Tuning a nanobody against the UPF0102 protein CAP35_10825

The surface this nanobody covers on its target, the UPF0102 protein CAP35_10825 from Chitinophagaceae, centres on a helical stretch and spreads onto neighbouring strands and the end of the chain. It mixes small alanines and larger hydrophobic side chains with charges of both signs. All structures here are computed, and every effect on binding is judged from those models rather than measured.

The target sequence, which may be one domain of the protein, is: MGKHKETGIKGEHIAENFLLKKGYNVLFTNWRSGKKEVDIIAETAGTIVIVEVKTRRNFDFGFPEEAVTPAKQAHLKAAAEVFFDQNRQYQDVRFDIISILLKGDAVAEIKHFEDAFY

The starting nanobody, 114 residues long, is: QVQLVESGGGLVQVGGSLRLSCVVSGSLSENDILGWYRQAPGKRREMVADIAYRGLAFYAGSVKGRFTISRDNAKKTSYLQMNNVKPEDTGVYYCRLLASDDYWGQGTQVTVSS

Folding the sequences together gives this model.
Amino acid sequence: MGKHKETGIKGEHIAENFLLKKGYNVLFTNWRSGKKEVDIIAETAGTIVIVEVKTRRNFDFGFPEEAVTPAKQAHLKAAAEVFFDQNRQYQDVRFDIISILLKGDAVAEIKHFEDAFY
Amino acid sequence: QVQLVESGGGLVQVGGSLRLSCVVSGSLSENDILGWYRQAPGKRREMVADIAYRGLAFYAGSVKGRFTISRDNAKKTSYLQMNNVKPEDTGVYYCRLLASDDYWGQGTQVTVSS
Repeated sequence: MGKHKETGIKGEHIAENFLLKKGYNVLFTNWRSGKKEVDIIAETAGTIVIVEVKTRRNFDFGFPEEAVTPAKQAHLKAAAEVFFDQNRQYQDVRFDIISILLKGDAVAEIKHFEDAFY
Repeated sequence: QVQLVESGGGLVQVGGSLRLSCVVSGSLSENDILGWYRQAPGKRREMVADIAYRGLAFYAGSVKGRFTISRDNAKKTSYLQMNNVKPEDTGVYYCRLLASDDYWGQGTQVTVSS
């Protein structure tokens, strides 16, 4: 198991706890259906929040749109469609990015970009 | 090799309706998102609506409840039904295919007159 995979797993746990502390209802972590994958699916005030988690070890992260490629945006939107097919009680969706900077085992920074892309 | 051709733009009165169409050449996959964006003079291009393969739609707040996006996968076509149009809806409307890359049409002008 490489350090990138372990860093990503730690980042996803950090993001989950961060959202819980903000009062989100975390529905799924590492959600999968077929080839569709989403890091975190949360809910707040009836809105489904599809969360992409980015974990890094330096300060070279730019704007949120630079962190999520067109292909990834398409993937997340297609995944949201599958999720709503399986959970028809929900009608509203939002796409967020949580960026986590780690220094060793410590969290140096958490940024939460709400409505990061449509 | 992918081409997007918009049609249906033109002049429409405030409160009126207009329907835009976009035909996509080439193959579509289940991950491909079709969308409509617009650009008013002097402003940045902004999202209007997106639609996933099986019909889940996403709308900008400014058009929600007034515009409806749909798609016909057999015809490789997306539609934007614009109802109750307002002056701020004036602009060039671009079809977008969001896939492994971004693909854009050439745009079609919509002008809302009082």

Residues are numbered sequentially along each chain, without an antibody numbering scheme. In the starting model, the binder's CDR1 loop reaches the target's Lys36, Ala74 and Lys77. CDR2 gathers around the target's Glu81 and extends to Lys77, Phe84, Asp85, Val93 and Phe95. CDR3 lies near the target's Pro70, while the framework meets its Tyr118. Each variant below makes one swap in the binder and is compared with the baseline, the best design up to that point.

The Leu98Met variant's engagement with the target is predicted to intensify. In CDR3, the original leucine rests against the target's Pro70, Gln73 and Ala74, whereas the methionine only grazes Ala74. Methionine is unbranched and flexible, which might suit a shallow helical surface, but the contacts become sparser and do not explain the gain. Met98 is carried forward into the new baseline.

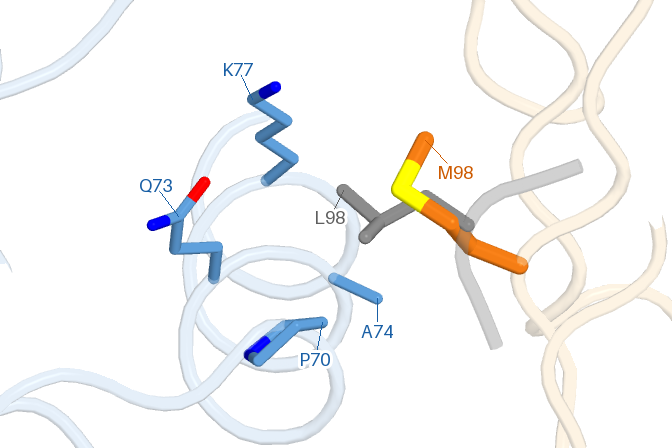
Leu98Met is shown with the old side chain in gray, the new one in orange, and the target's Pro70, Gln73, Ala74 and Lys77 in blue. Only one of the repeated predictions is pictured each time, with dashes for its possible hydrogen bonds; the text follows the consensus of the predictions, so the two can differ.

Consider Ser100Gly. Relative to the baseline, predicted affinity is neither appreciably raised nor lowered. This CDR3 serine has no steady contact with the target, and the glycine just brushes the target's Ala71. Elsewhere, the binder's Ile33 loses its contact with the target's Lys77, at no evident cost. The serine hydroxyl seems to contribute little to the interface, and the baseline stays as it is.

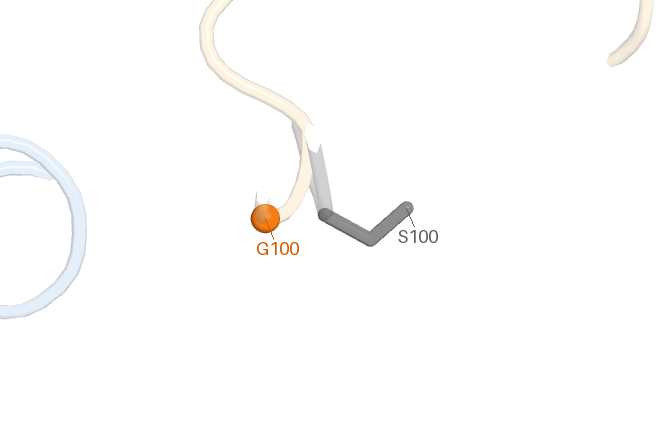
Ser100Gly is shown in close-up, with no target residue near enough to be drawn.

Variant Asp50Asn is predicted to be strongly affinity-lowering. The CDR2 aspartate forms a salt bridge with the target's Lys77, and with asparagine in its place the binder can no longer be positioned reliably on the target. The two side chains are almost the same size and shape, but the amide has no charge. That suggests the negative charge itself matters, pairing with a lysine that is partly enclosed by the binder's hydrophobic side chains. Asp50 stays.

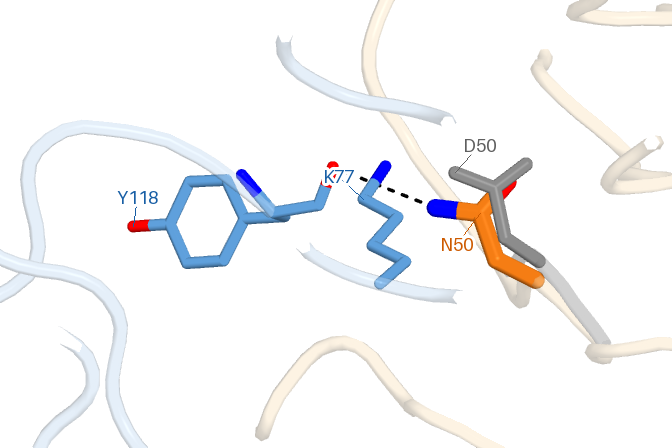
Asp50Asn is shown with the target's Lys77 and Tyr118.

The Phe58Leu variant's engagement with the target likely fades. The phenylalanine in CDR2 lies against the target's Lys77, Val93 and Phe95. Leucine reaches the same residues, and the binder's Asp50 even gains some packing against Lys77, so the list of partners does not account for the loss. A plausible reading is that the broad, flat ring covers this hydrophobic patch more fully than a smaller branched chain can. The baseline keeps Phe58.

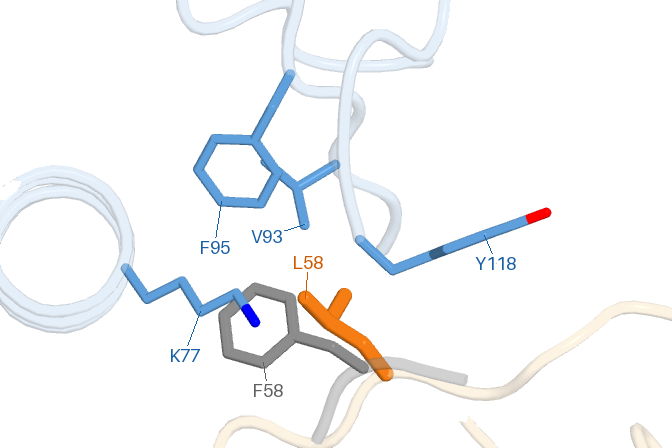
Phe58Leu is shown with the target's Lys77, Val93, Phe95 and Tyr118.

With Gly55Ser, the binder's modelled affinity for the target is lowered. Both glycine and serine at this CDR2 position make a hydrogen bond from their backbone to the target's Glu81, so no lost contact explains the result. Glycine can adopt backbone angles that are awkward for other residues, and the loop may depend on that freedom as it curls around the glutamate. Gly55 is retained.

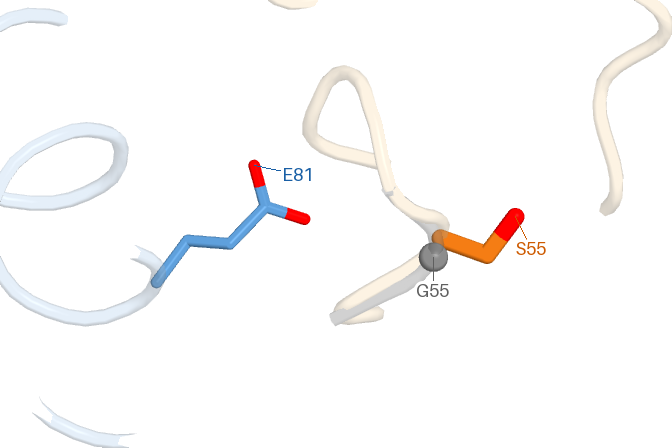
Gly55Ser is shown with the target's Glu81.

Variant Leu28Ile comes out of the prediction as affinity-preserving. Neither side chain at this CDR1 position makes steady contact with the target. Exchanging one hydrophobic residue for its isomer, away from the contact surface, would be expected to matter little provided that the loop keeps its shape. With nothing gained, the baseline keeps Leu28.

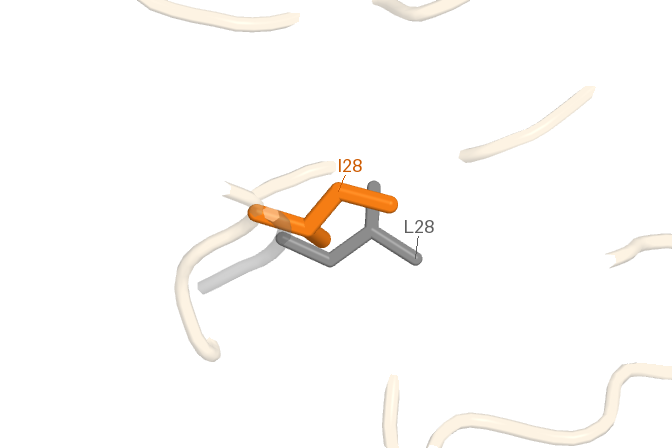
Leu28Ile is shown in close-up, with no target residue within drawing range.

For Asn31Asp, engagement with the target likely intensifies. The CDR1 asparagine makes a hydrogen bond to the target's Lys36, and the aspartate turns that link into a salt bridge. The side chain keeps nearly the same shape while adding a charge opposite to the lysine's. Because the neighbouring target residue, Lys35, is also positive, this patch seems well suited to an acid. Asp31 joins Met98 in the baseline.

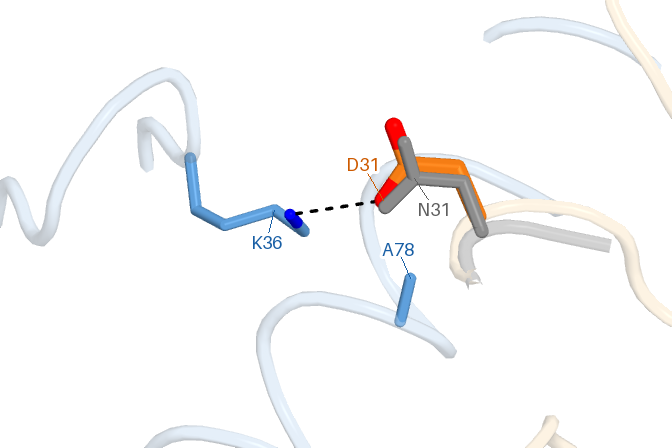
Asn31Asp is shown with the target's Lys36 and Ala78.

Now consider Asp31Gln at the same position. Against the updated baseline, predicted affinity is lowered. The salt bridge to the target's Lys36 disappears, and the glutamine makes only glancing contact with Lys36 and Ala78. Glutamine is polar and longer than aspartate, but it is neutral. Since both amides do less well than the acid, charge is probably what this site rewards. Asp31 remains.

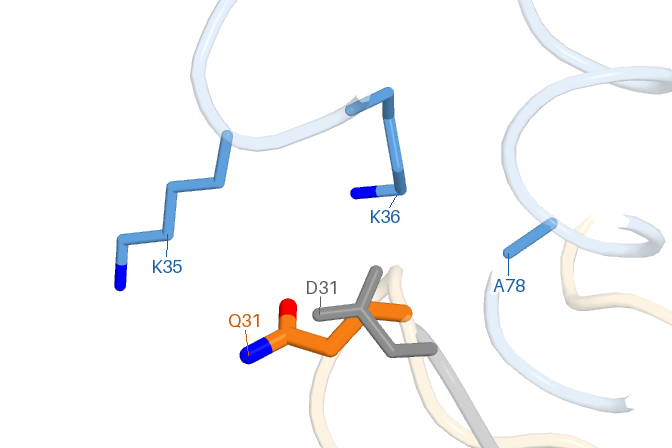
Asp31Gln is shown with the target's Lys35, Lys36 and Ala78.

Variant Ala52Gly is classed as sharply affinity-lowering in the models. The CDR2 alanine sits snugly against the target's Glu81, while glycine hardly reaches it. Only a methyl group is removed, but that may leave a gap beside the glutamate and also loosen a loop whose backbone makes hydrogen bonds to it. Even a very small side chain can have a structural job. The baseline keeps Ala52.

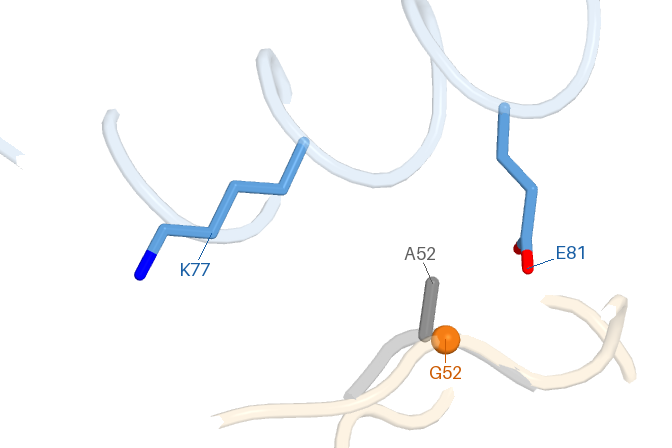
Ala52Gly is shown with the target's Lys77 and Glu81.

The Ala99Arg variant's engagement with the target likely remains steady. At this CDR3 position, alanine and arginine alike only skim the target's Ala71. A much larger, positively charged side chain is tolerated without finding a new partner, which suggests that it points largely into solvent. The swap is not carried forward.

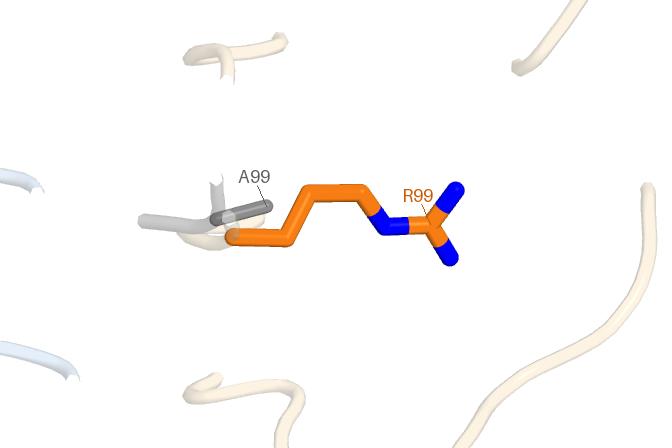
Ala99Arg is shown in close-up, with no target residue close enough to appear.

Take Ile33Thr. Relative to the baseline, the affinity of this binder is predicted to drop a long way. The CDR1 isoleucine nestles against the target's Ala74 and Lys77, whereas the threonine variant yields no trustworthy model of the complex. Threonine keeps the branching close to the backbone but is shorter and carries a hydroxyl. It probably makes a poor cover for the nonpolar surface offered by an alanine and the stem of a lysine. Ile33 stays.

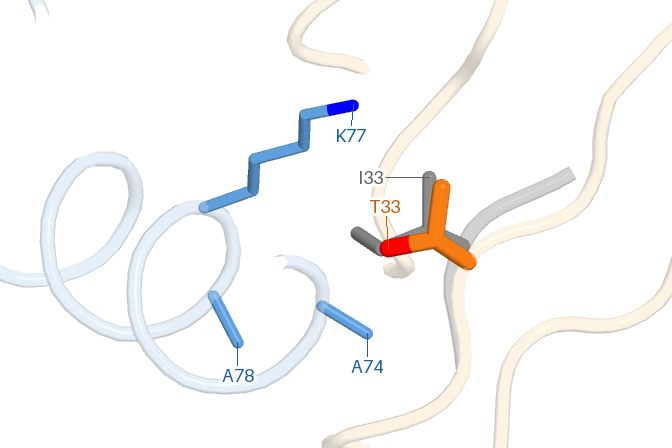
Ile33Thr is shown with the target's Ala74, Lys77 and Ala78.

Variant Ile33Trp is predicted to be severely affinity-lowering. The isoleucine's fit against the target's Ala74 and Lys77 again gives way to an uncertain placement of the binder, so there are no new contacts to interpret. Tryptophan is amply hydrophobic, but its rigid double ring may be too bulky to fit against the helix. Together with the threonine result, this points to a need for both moderate size and nonpolar character. The baseline is unchanged.

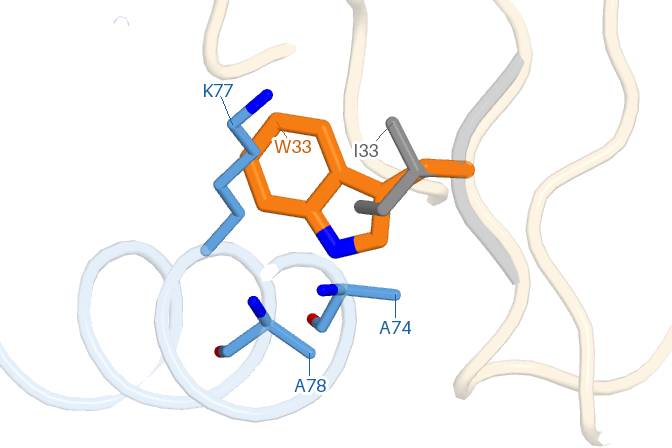
Ile33Trp, laid onto the earlier design's pose, is shown with the target's Ala74, Lys77 and Ala78.

The Asp102Glu variant's engagement with the target is expected to intensify. In the current baseline this CDR3 aspartate only brushes the target's Pro70, and the glutamate does the same. The differences appear elsewhere: the binder's Met98 now settles against the target's Ala71 and Ala74, while the binder's Ile33 loses contact with Lys77. The longer acid may help indirectly, by letting CDR3 sit differently on the helix. Glu102 joins Asp31 and Met98 in the baseline.

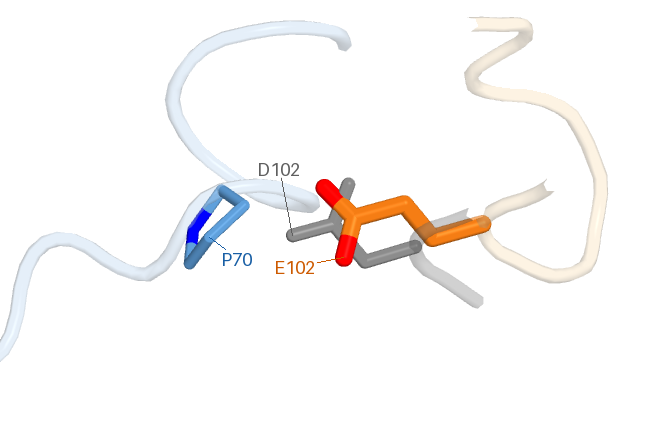
Asp102Glu is shown with the target's Pro70.

Consider Asp31Val. Compared with this baseline, computed affinity is lowered. The aspartate by now forms salt bridges with both Lys35 and Lys36 of the target, while valine makes only faint contact with Lys36 and Ala78. A hydrophobic side chain cannot pair with the lysines and apparently finds little else to compensate. Asparagine, glutamine and valine all support the inference that this position favors a negative charge, and Asp31 is kept.

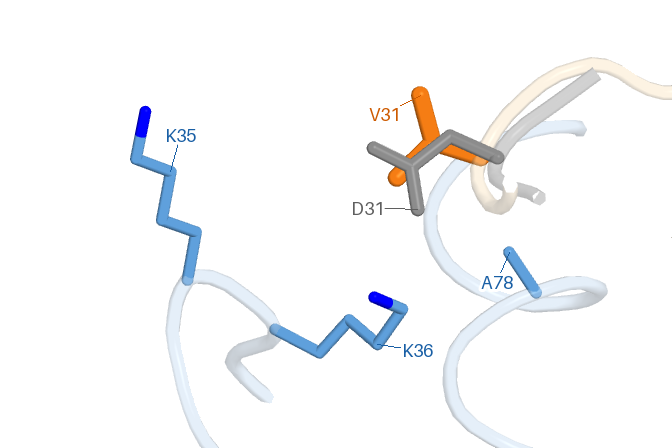
Asp31Val is shown with the target's Lys35, Lys36 and Ala78.

Variant Leu56Pro is forecast to be heavily affinity-lowering. The CDR2 leucine lies against the target's Ala80, Glu81 and Phe84, and its backbone makes a hydrogen bond to Glu81. With proline, the prediction finds no dependable arrangement of the complex. Proline lacks the backbone amide hydrogen needed to donate such a bond, and its ring restricts the shape of the loop. Either effect could upset the grip on Glu81. Leu56 stays.

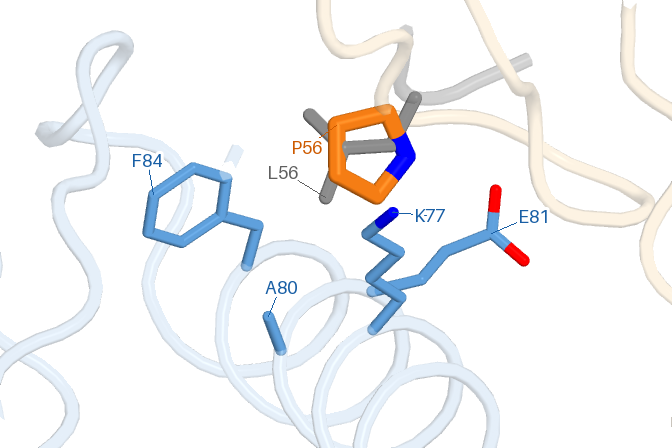
Leu56Pro, laid onto the earlier design's pose, is shown with the target's Lys77, Ala80, Glu81 and Phe84.

With Leu56Arg, engagement with the target likely remains steady. Arginine preserves the backbone hydrogen bond to the target's Glu81 and still lies against Glu81 and Phe84. It gives up the contact with Ala80 and adds a hydrogen bond to the backbone of the target's Gln91. Its long hydrocarbon stem seems able to stand in for leucine, so the proline result more probably reflects the backbone than a strict need for leucine's side chain. The baseline keeps Leu56.

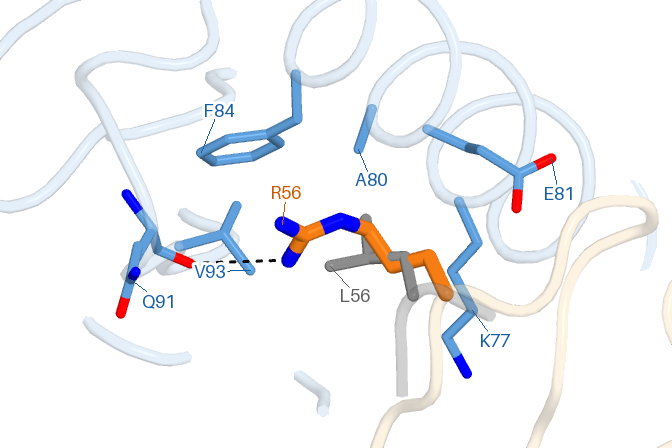
Leu56Arg is shown with nearby target residues including Ala80, Glu81, Phe84 and Gln91.

Consider Glu102Ile. Relative to the baseline, the binder's predicted affinity is lowered. The glutamate only grazes the target's Pro70, whereas isoleucine presses against it, so a closer contact here does not bring a better outcome. The direct contacts leave this unexplained. Glutamate outperforms both a shorter acid and a branched hydrophobic residue, perhaps because its length and polarity suit the conformation of CDR3. Glu102 is retained.

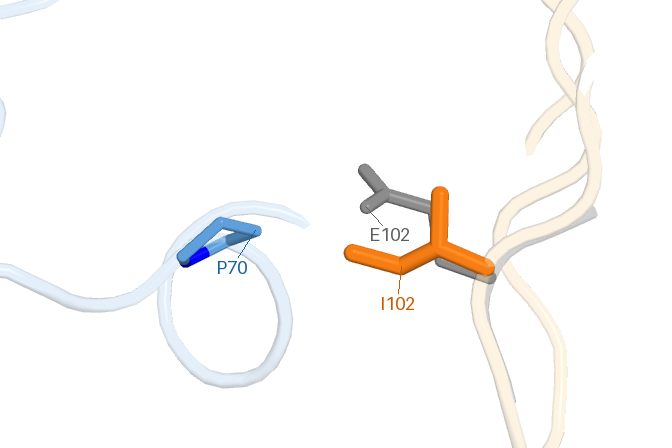
Glu102Ile is shown with the target's Pro70.

The best design overall carries Asn31Asp, Leu98Met and Asp102Glu. It is predicted to bind far better than the starting nanobody, and its interface is modelled with confidence.

Its sequence is: QVQLVESGGGLVQVGGSLRLSCVVSGSLSEDDILGWYRQAPGKRREMVADIAYRGLAFYAGSVKGRFTISRDNAKKTSYLQMNNVKPEDTGVYYCRLMASDEYWGQGTQVTVSS

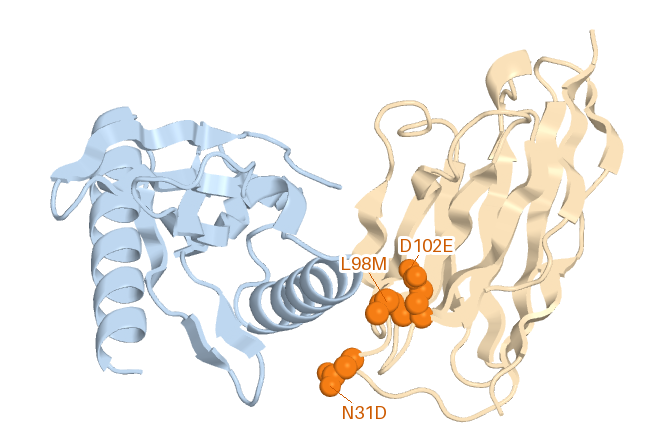
The whole final complex is shown with the target in pale blue, the binder in pale orange, and the side chains that differ from the start as orange spheres.

For this target, the predictions favor acids facing its lysines: the binder's Asp50 against Lys77, and its Asp31 against Lys35 and Lys36. They also favor a CDR2 loop that holds the target's Glu81 through backbone hydrogen bonds from binder residues 53 to 56, with Ala52 fitting closely beside it and glycine at 55. The binder's Arg54 forms salt bridges with the target's Glu81 and Asp85, and its Met47 and Ala60 rest against Tyr118, although no swap tests these positions.

The nonpolar contacts appear to need the right size and shape. The models prefer a medium-sized isoleucine at binder position 33, over the target's Ala74 and Ala78, and an aromatic ring at 58, over Lys77, Val93 and Phe95. Binder position 56 accepts leucine or arginine beside the target's Phe84. In CDR3, the favored residues are methionine at 98, along the target's Pro70, Ala71 and Ala74, and glutamate at 102, whose benefit seems indirect. The swaps tried at binder positions 28, 99 and 100 make little difference.

The largest predicted losses come from neutralizing the binder's Asp50, trimming Ala52 to glycine, replacing Ile33 with a small polar or very bulky residue, and putting proline at 56. The predictions also argue against a neutral residue at 31, serine at 55, leucine at 58 and isoleucine at 102.